Substitutions in a minibinder against a MarR family regulator

The binder covers a mostly helical surface of its target, a MarR family winged helix-turn-helix transcriptional regulator. Aromatic and aliphatic side chains lie there among charges of both signs, and neighboring loops complete the site. The 87-residue binder meets this surface with its second and third helices.

Target sequence: MVRTDSPDTPDATPEEIWEDFFKFSQMLNLEIDYALKEQCGFDLPQYSILTALANAPEKKLQLGELARQTVFSPSRLNYRLGEMEKKGWLNRLCQGADKRTRNACLSTKGLNAYEAAAQVQMKVVRELFAGRVSQSDLNAMRRVLSSMRTHLEKPEP

Starting binder sequence: SKEEEKIEKAVEKWLKKALKKLEKKLKKAGKKGATYLEFKYVFAKFFFKEYLKLTAKGFSFSDINYINIELQDFFLKLVPKLLKAQQ

Folding the sequences together gives this model.
């Protein structure tokens, strides 16, 4: 039996860590998506749209901005919005919205759905970390991620 | 526009092929008695390879995300049936 903490285990490369992270994120997305479908009646893409709207000023966004935040093409976003509007989670005719643009705004039912889904997601994430990730590991992860994020956020010379 | 329609057709063509490949891999894993965790790993490995190919072909991240979502939906439909068939 070989373990990662063995003295004979080679050092990880950045490429190996990136690949492992990528695969892990896919597995976590499946877990969250399953939980959202079973407990909330929607999927992870719909949750991302709810999240963007819930965090937006006045709970509304222009469709172009919503597409940018959710990484959907405008046509694919519009299809998803239609489904969600039928469920009563959002509206595309928004009070006070600029008529020159297409918008989406979160309904009260959509806000409640978002809040329920956020609890489901947090439970999945907490269960993943429970007993496997120490506080020291969390602090180290925060330091590493902050450093790399700061590098990506620097303006180019 | 006409260029956007060509891209959308290419995306759908890729997705159709990817769905067939994923179905084959998941069914093979199911015949070997894969657990749900092992099915998730099979998916993760499969999509990592698809991601590399799609980026190399110049597909936008939005189109890659669309393909990812559709493959995830397919996984969630098929895998419970495969697990039930093992019983």
């Amino acid at each position: 039996m070989v373990r990662t903490d063995s003295p004979d285990t080679p050092d990880a490369t950045p490429e190996e860590i990136w690949e492992d992270f990528f695969k892990f994120s896919q597995m976590l997305n499946l877990e969250i998506d399953y939980a959202l479908k079973e407990q909330c009646g929607f999927d992870l893409p719909q949750y991302s749209i709810l999240t963007a709207l819930a965090n937006a000023p006045e709970k509304k966004l222009q469709l172009g901005e919503l597409a940018r935040q959710t990484v959907f093409s405008p046509s694919r976003l519009n299809y998803r919005l239609g489904e969600m509007e039928k469920k009563g989670w959002l509206n595309r005719l928004c009070q006070g919205a600029d008529k020159r643009t297409r918008n989406a705004c979160l309904s009260t039912k959509g806000l409640n759905a978002y809040e329920a889904a956020a609890q489901v997601q947090m439970k999945v994430v907490r269960e993943l970390f429970a007993g496997r990730v120490s506080q020291s590991d969390l602090n180290a992860m925060r330091r590493v991620l902050s450093s790399m994020r700061t590098h990506l956020e620097k303006p180019e010379p | 526009s006409k260029e956007e329609e060509k891209i959308e057709k290419a995306v759908e063509k890729w997705l159709k092929k990817a769905l067939k490949k994923l179905e084959k891999k998941l069914k093979k894993a199911g015949k070997k008695g894969a657990t749900y965790l092992e099915f998730k790993y099979v998916f993760a490995k499969f999509f990592f390879k698809e991601y590399l190919k799609l980026t190399a072909k110049g597909f936008s991240f939005s189109d890659i995300n669309y393909i990812n979502i559709e493959l995830q939906d397919f996984f969630l439909k098929l895998v419970p049936k495969l697990l039930k068939a093992q019983q």

Nothing here was measured; all structures and outcomes are computed predictions. Each candidate carries substitutions in the binder and is compared with the parent, the best design so far.

How does Glu8→Tyr/Asn68→Tyr compare with the starting design?

Result: It ranks far lower. In the parent, binder Asn68 hydrogen-bonds to target Gln26, while binder Glu8 only grazes target Ser75. A bulky ring may not fit in place of the small amide, but the candidate cannot be placed reliably, so this is inference.

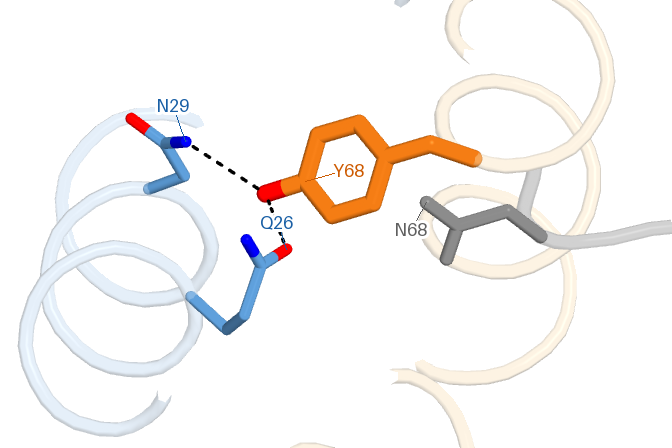
Asn68→Tyr near target Gln26 and Asn29, with the old side chain gray, the new one orange and target residues blue. Dashes in these pictures mark polar contacts in a single prediction; the text follows the consensus of the predictions, so the two can differ.

What does Phe61→Ile do in helix 3?

Result: Predicted affinity is about the same, and the parent stays. The phenylalanine only brushes target Val71 and the isoleucine makes no lasting contact, so there seems little to lose.

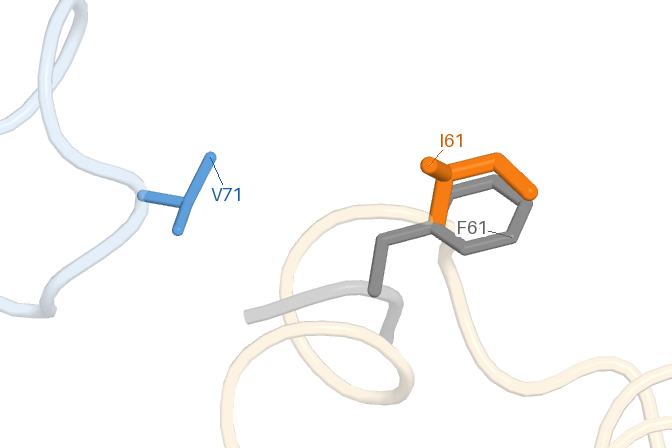
Phe61→Ile beside target Val71.

How does Ala44→Tyr/Asn68→Tyr fare?

Result: The calculation strongly disfavors it and yields no dependable pose. The parent's Ala44 sits against target Lys23 and Met27, where tyrosine may be too large. However, Asn68→Tyr is shared with the first candidate and could account for both losses.

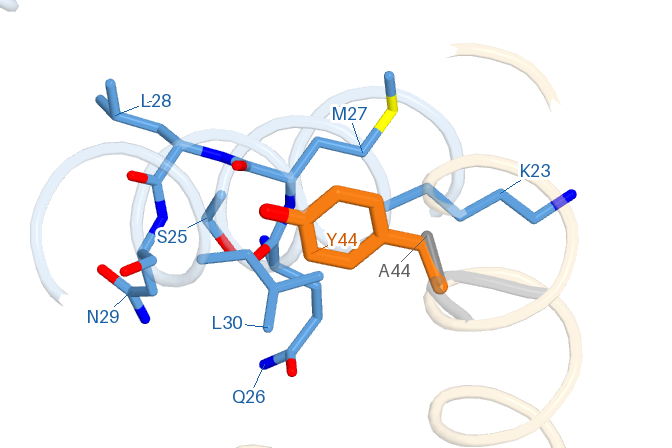
Ala44→Tyr laid onto the parent's pose, near target Lys23, Gln26, Met27 and Leu30.

What follows from Glu8→Gln/Phe43→Leu?

Result: Predicted binding is weaker. The parent's Phe43 rests on target Leu30, and a smaller leucine might cover it less well. With the new pose uncertain and helix 1 also changed, the cause remains open.

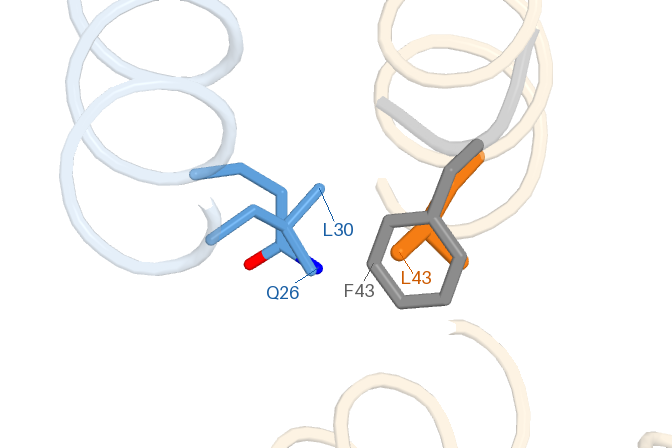
Phe43→Leu with target Gln26 and Leu30.

Where does Lys40→Arg/Leu52→Gly rank?

Result: It ranks lower, and its placement is unresolved. The parent's Lys40 lies along target Met27 and Leu30 and forms a salt bridge with Glu31, while its Leu52 skims target Trp18. Arginine keeps the charge but alters the shape, and glycine tends to loosen helices; either could matter.

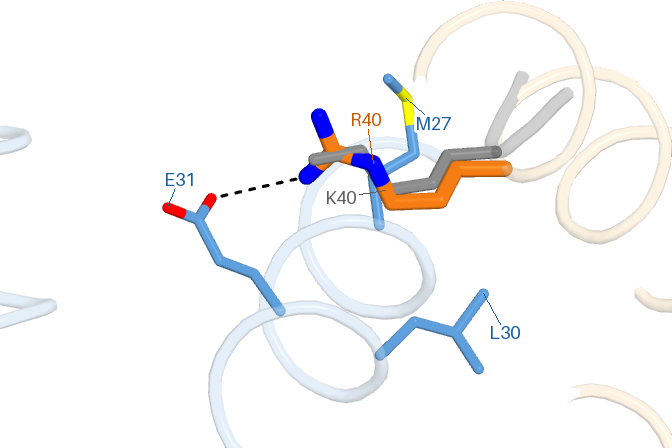
Lys40→Arg with target Met27, Leu30 and Glu31.

What is the effect of Tyr41→Trp/Tyr51→Leu?

Result: The candidate scores below the parent. Binder Tyr51 had leaned on target Trp18 and Phe22, whereas binder Tyr41 hardly reached the target. Lost aromatic packing is a plausible cause, though there is no trustworthy pose to confirm it.

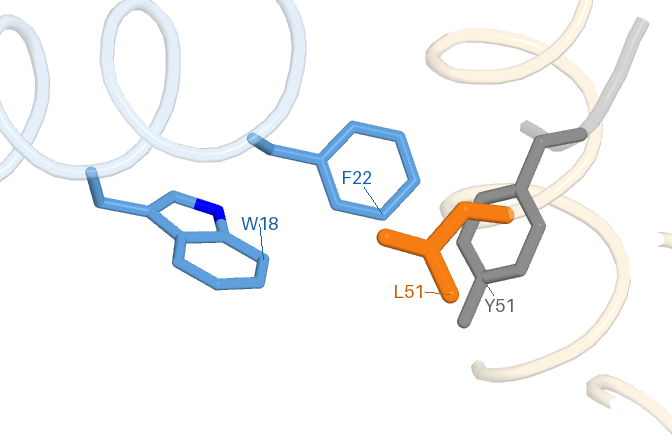
Tyr51→Leu beside target Trp18 and Phe22.

How does the calculation treat Tyr41→Gln/Lys45→Asp?

Result: Predicted affinity is far higher. Binder Lys45 had lain against target Lys23, positive beside positive, and aspartate now forms a salt bridge with it. Binder Gln41 also settles onto target Met27, which the tyrosine only grazed. The charge reversal is an appealing explanation, but neither substitution is tested alone. Both enter the new parent.

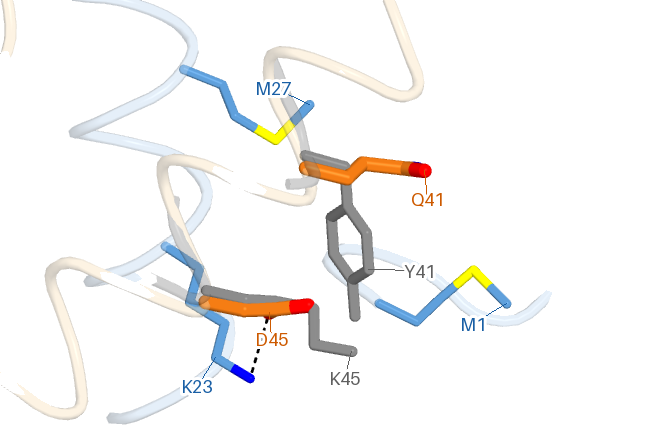
Tyr41→Gln/Lys45→Asp with target Met1, Lys23 and Met27.

What happens with Leu76→Tyr?

Result: It scores above the parent and is carried forward. Leucine touched target Leu30, Asp33, Tyr34 and Lys37. Tyrosine keeps the packing on Tyr34 and Lys37 and hydrogen-bonds to target Glu38. In this background, a ring with a polar tip may suit that partly charged patch.

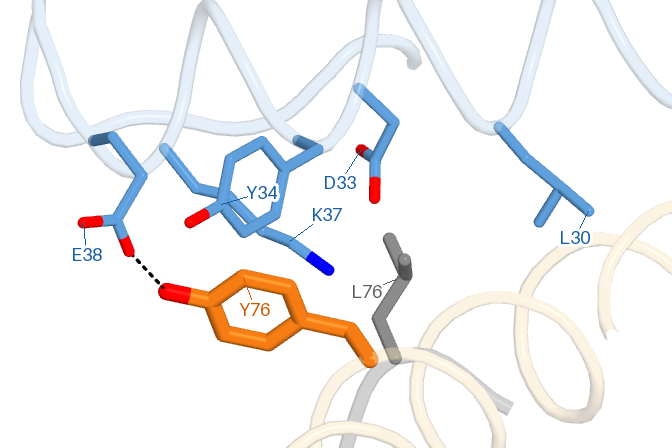
Leu76→Tyr among target Leu30, Asp33, Tyr34, Lys37 and Glu38.

How does Phe75→Met compare?

Result: The ranking is essentially unchanged, and phenylalanine stays. Both side chains rest on target Leu30, suggesting that a flexible nonpolar chain can stand in for the ring. Binder Phe43 gains contact with target Gln26, without evident benefit.

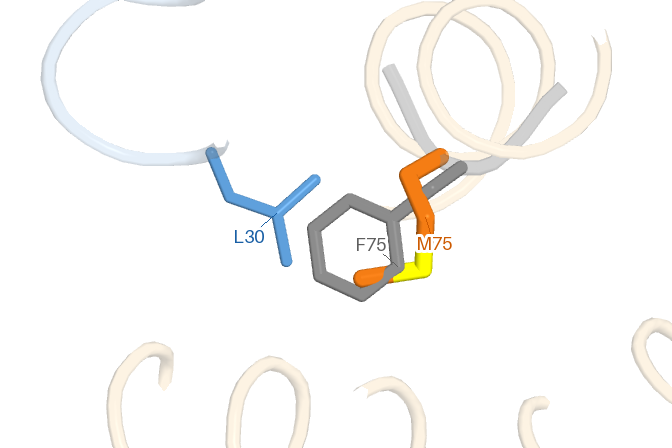
Phe75→Met beside target Leu30.

What comes of Phe61→Pro/Gln72→Arg?

Result: Predicted binding is stronger, and this becomes the parent. Binder Arg72 keeps the glutamine's contact with target Leu30 and adds packing and a salt bridge with Asp33. Binder Pro61 remains marginal at target Val71. The positive charge may suit this acidic area, even though binder Asp73 now lies near target Asp33 and Asp43, but the proline could also contribute.

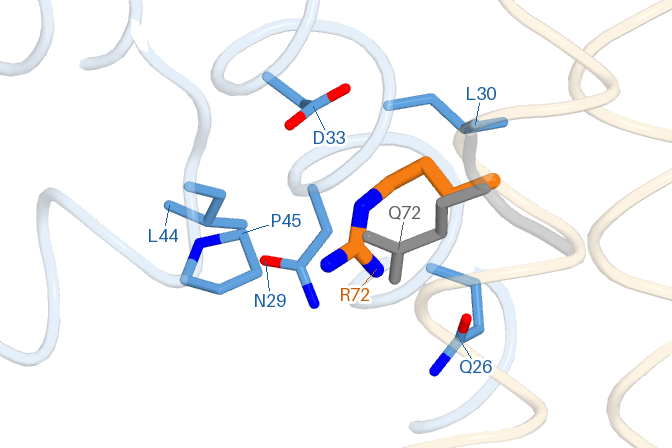
Gln72→Arg amid target Gln26, Asn29, Leu30 and Asp33.

Where does Phe48→Glu/Asp63→Trp stand?

Result: It scores far below the parent. Binder Phe48 spanned target Trp18, Glu19, Phe22 and Lys23. Glutamate retains Phe22 and pairs with Lys23, but brings a negative charge near Glu19, and binder Leu52 loses target Trp18. Binder Trp63 trades a salt bridge with target Arg76 for packing alone. Either change in charge could be costly.

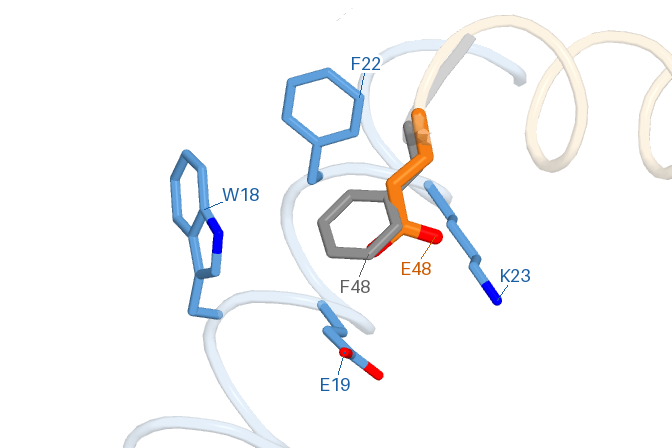
Phe48→Glu with target Trp18, Glu19, Phe22 and Lys23.

What does Tyr36→His/Ser62→Pro do?

Result: The calculation has no clear preference, so neither is kept. Binder residue 36 gives up only faint contacts. Proline adds target Val71 to the serine's contacts with Phe72 and Ser73, and binder Glu8 gains a hydrogen bond to target Ser75, yet these additions bring no net gain.

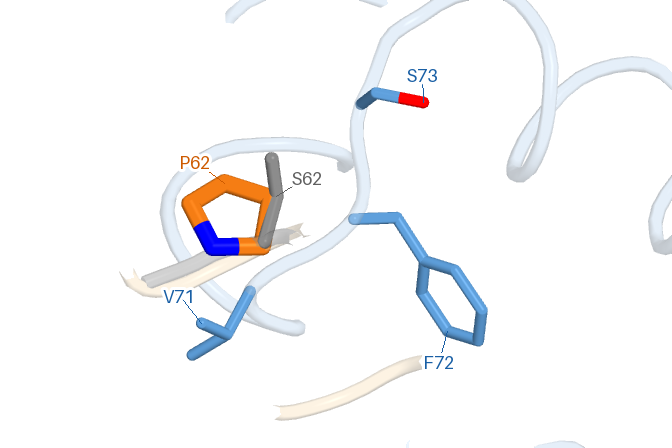
Ser62→Pro alongside target Val71, Phe72 and Ser73.

How does Phe75→Met fare now that the parent carries Pro61 and Arg72?

Result: Again it scores about level and is not adopted. Methionine still meets target Leu30, so the nearby arginine seems not to alter this position's tolerance.

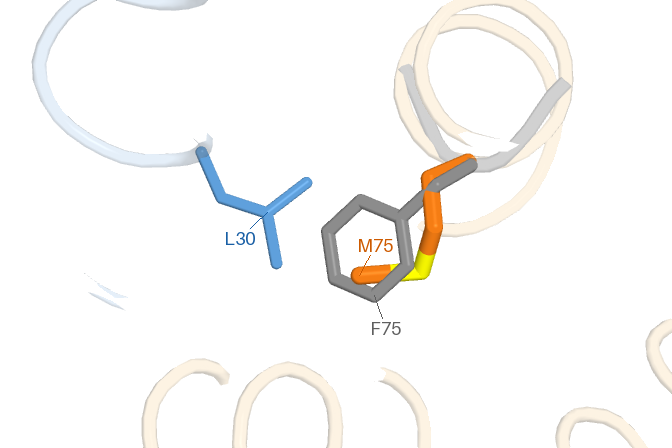
Phe75→Met next to target Leu30.

What is the outcome of Phe48→Val?

Result: Predicted affinity hardly moves, and the parent is retained. Valine holds target Phe22 and Lys23 but no longer reaches Trp18 or Glu19. The full ring appears dispensable, which suggests that the earlier loss with Phe48→Glu/Asp63→Trp came from the added charge, the tryptophan, or both.

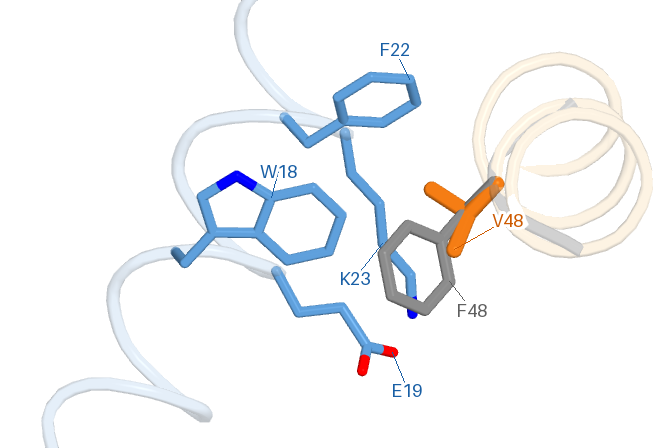
Phe48→Val with target Trp18, Glu19, Phe22 and Lys23.

How does Phe43→Lys/Asp73→Gln rank?

Result: It ranks much lower. Binder Lys43 still touches target Leu30 and hydrogen-bonds to Gln26, but puts a charge by a nonpolar patch. Binder Gln73 escapes repulsion from target Asp33 and Asp43 while forfeiting the salt bridge to Lys37. Binder Tyr76 also exchanges its bond to target Glu38 for contacts with Leu30 and Asp33. Partial burial of the lysine or the lost pairings may be responsible.

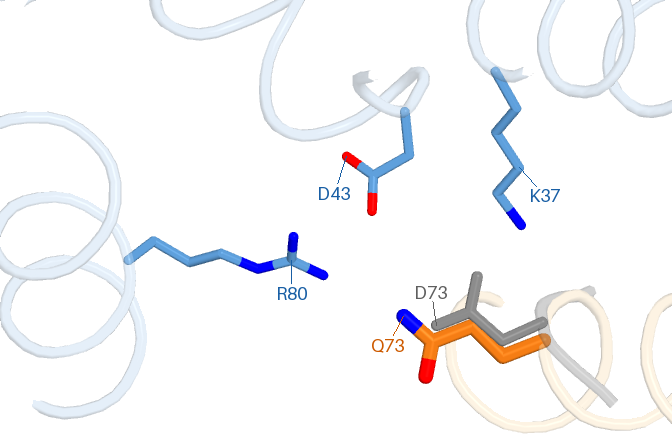
Asp73→Gln near target Lys37, Asp43 and Arg80.

What happens with Arg72→Tyr?

Result: Predicted binding is comparable, and arginine stays. Tyrosine loses the salt bridge to target Asp33 but keeps Leu30 and hydrogen-bonds to Gln26 and Asn29. Binder Asp73 also ceases to crowd the target's aspartates. These changes may offset the missing charge pair.

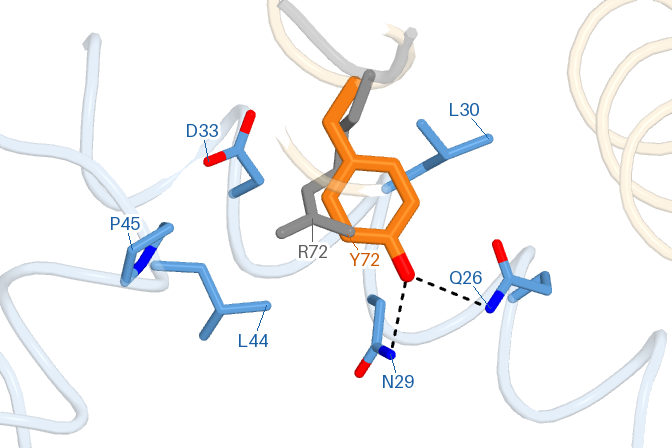
Arg72→Tyr amid target Gln26, Asn29, Leu30 and Asp33.

How does Asp45→Glu/Tyr76→Leu compare?

Result: It ranks alongside the parent, which stays. Binder Glu45 preserves the salt bridge to target Lys23, though it approaches Glu19. Leucine loses the bond to target Glu38 and regains Leu30 and Asp33, while binder Arg72 picks up target Asn29. The contacts do not clearly explain why tyrosine's earlier advantage fails to show here.

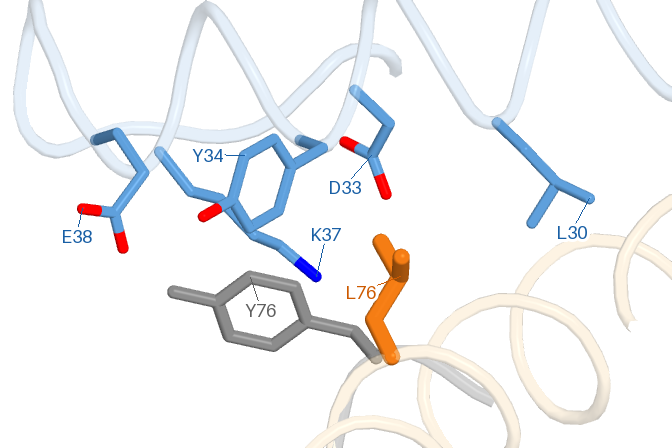
Tyr76→Leu among target Leu30, Asp33, Tyr34, Lys37 and Glu38.

What does Phe75→Asn do?

Result: It is neither favored nor disfavored, and is not carried forward. Asparagine scarcely reaches target Leu30, so the packing supplied by phenylalanine or methionine here probably contributes little.

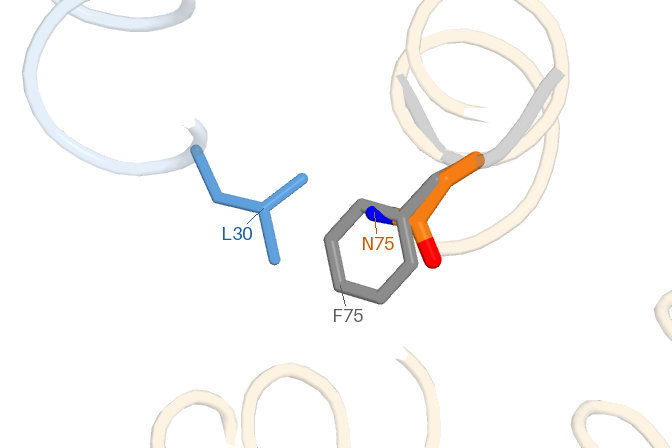
Phe75→Asn beside target Leu30.

The best design overall carries Tyr41→Gln/Lys45→Asp/Phe61→Pro/Gln72→Arg/Leu76→Tyr. It ranks far above the start, and its interface is predicted with confidence.

Final binder sequence: SKEEEKIEKAVEKWLKKALKKLEKKLKKAGKKGATYLEFKQVFADFFFKEYLKLTAKGFSPSDINYINIELRDFFYKLVPKLLKAQQ

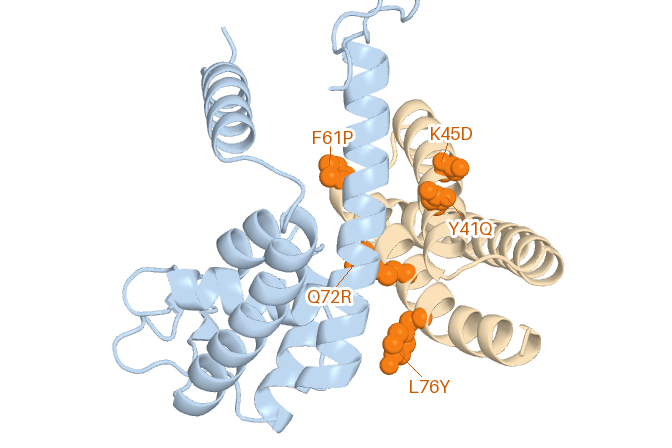
The final complex, with the target pale blue, the binder pale orange and side chains that differ from the start as orange spheres.

The predictions favor a binder that covers target Trp18, Phe22, Met27 and Leu30 and complements the surrounding charges. On binder helix 2, that means an acid at 45 facing target Lys23, together with glutamine at 41. Nonpolar side chains at 43 and 48 are retained, with valine sufficient at 48. Binder Lys40, Ala44, Tyr51 and Leu52 complete this face, although each was changed only in a pair.

On binder helix 3, the predictions favor arginine or tyrosine at 72, seen alongside Pro61; both combine packing on target Leu30 with polar contacts. Tyrosine at 76 is favored in one background, while leucine does as well in another. Binder Asp63, Asn68 and Asp73 supply partners for target Arg76, Gln26 and Lys37, and binder position 75 is permissive. The changes to avoid, all judged from paired substitutions, are chiefly bulky rings at 44 and 68, lysine at 43, glutamate at 48, and removal of the acids at 63 and 73.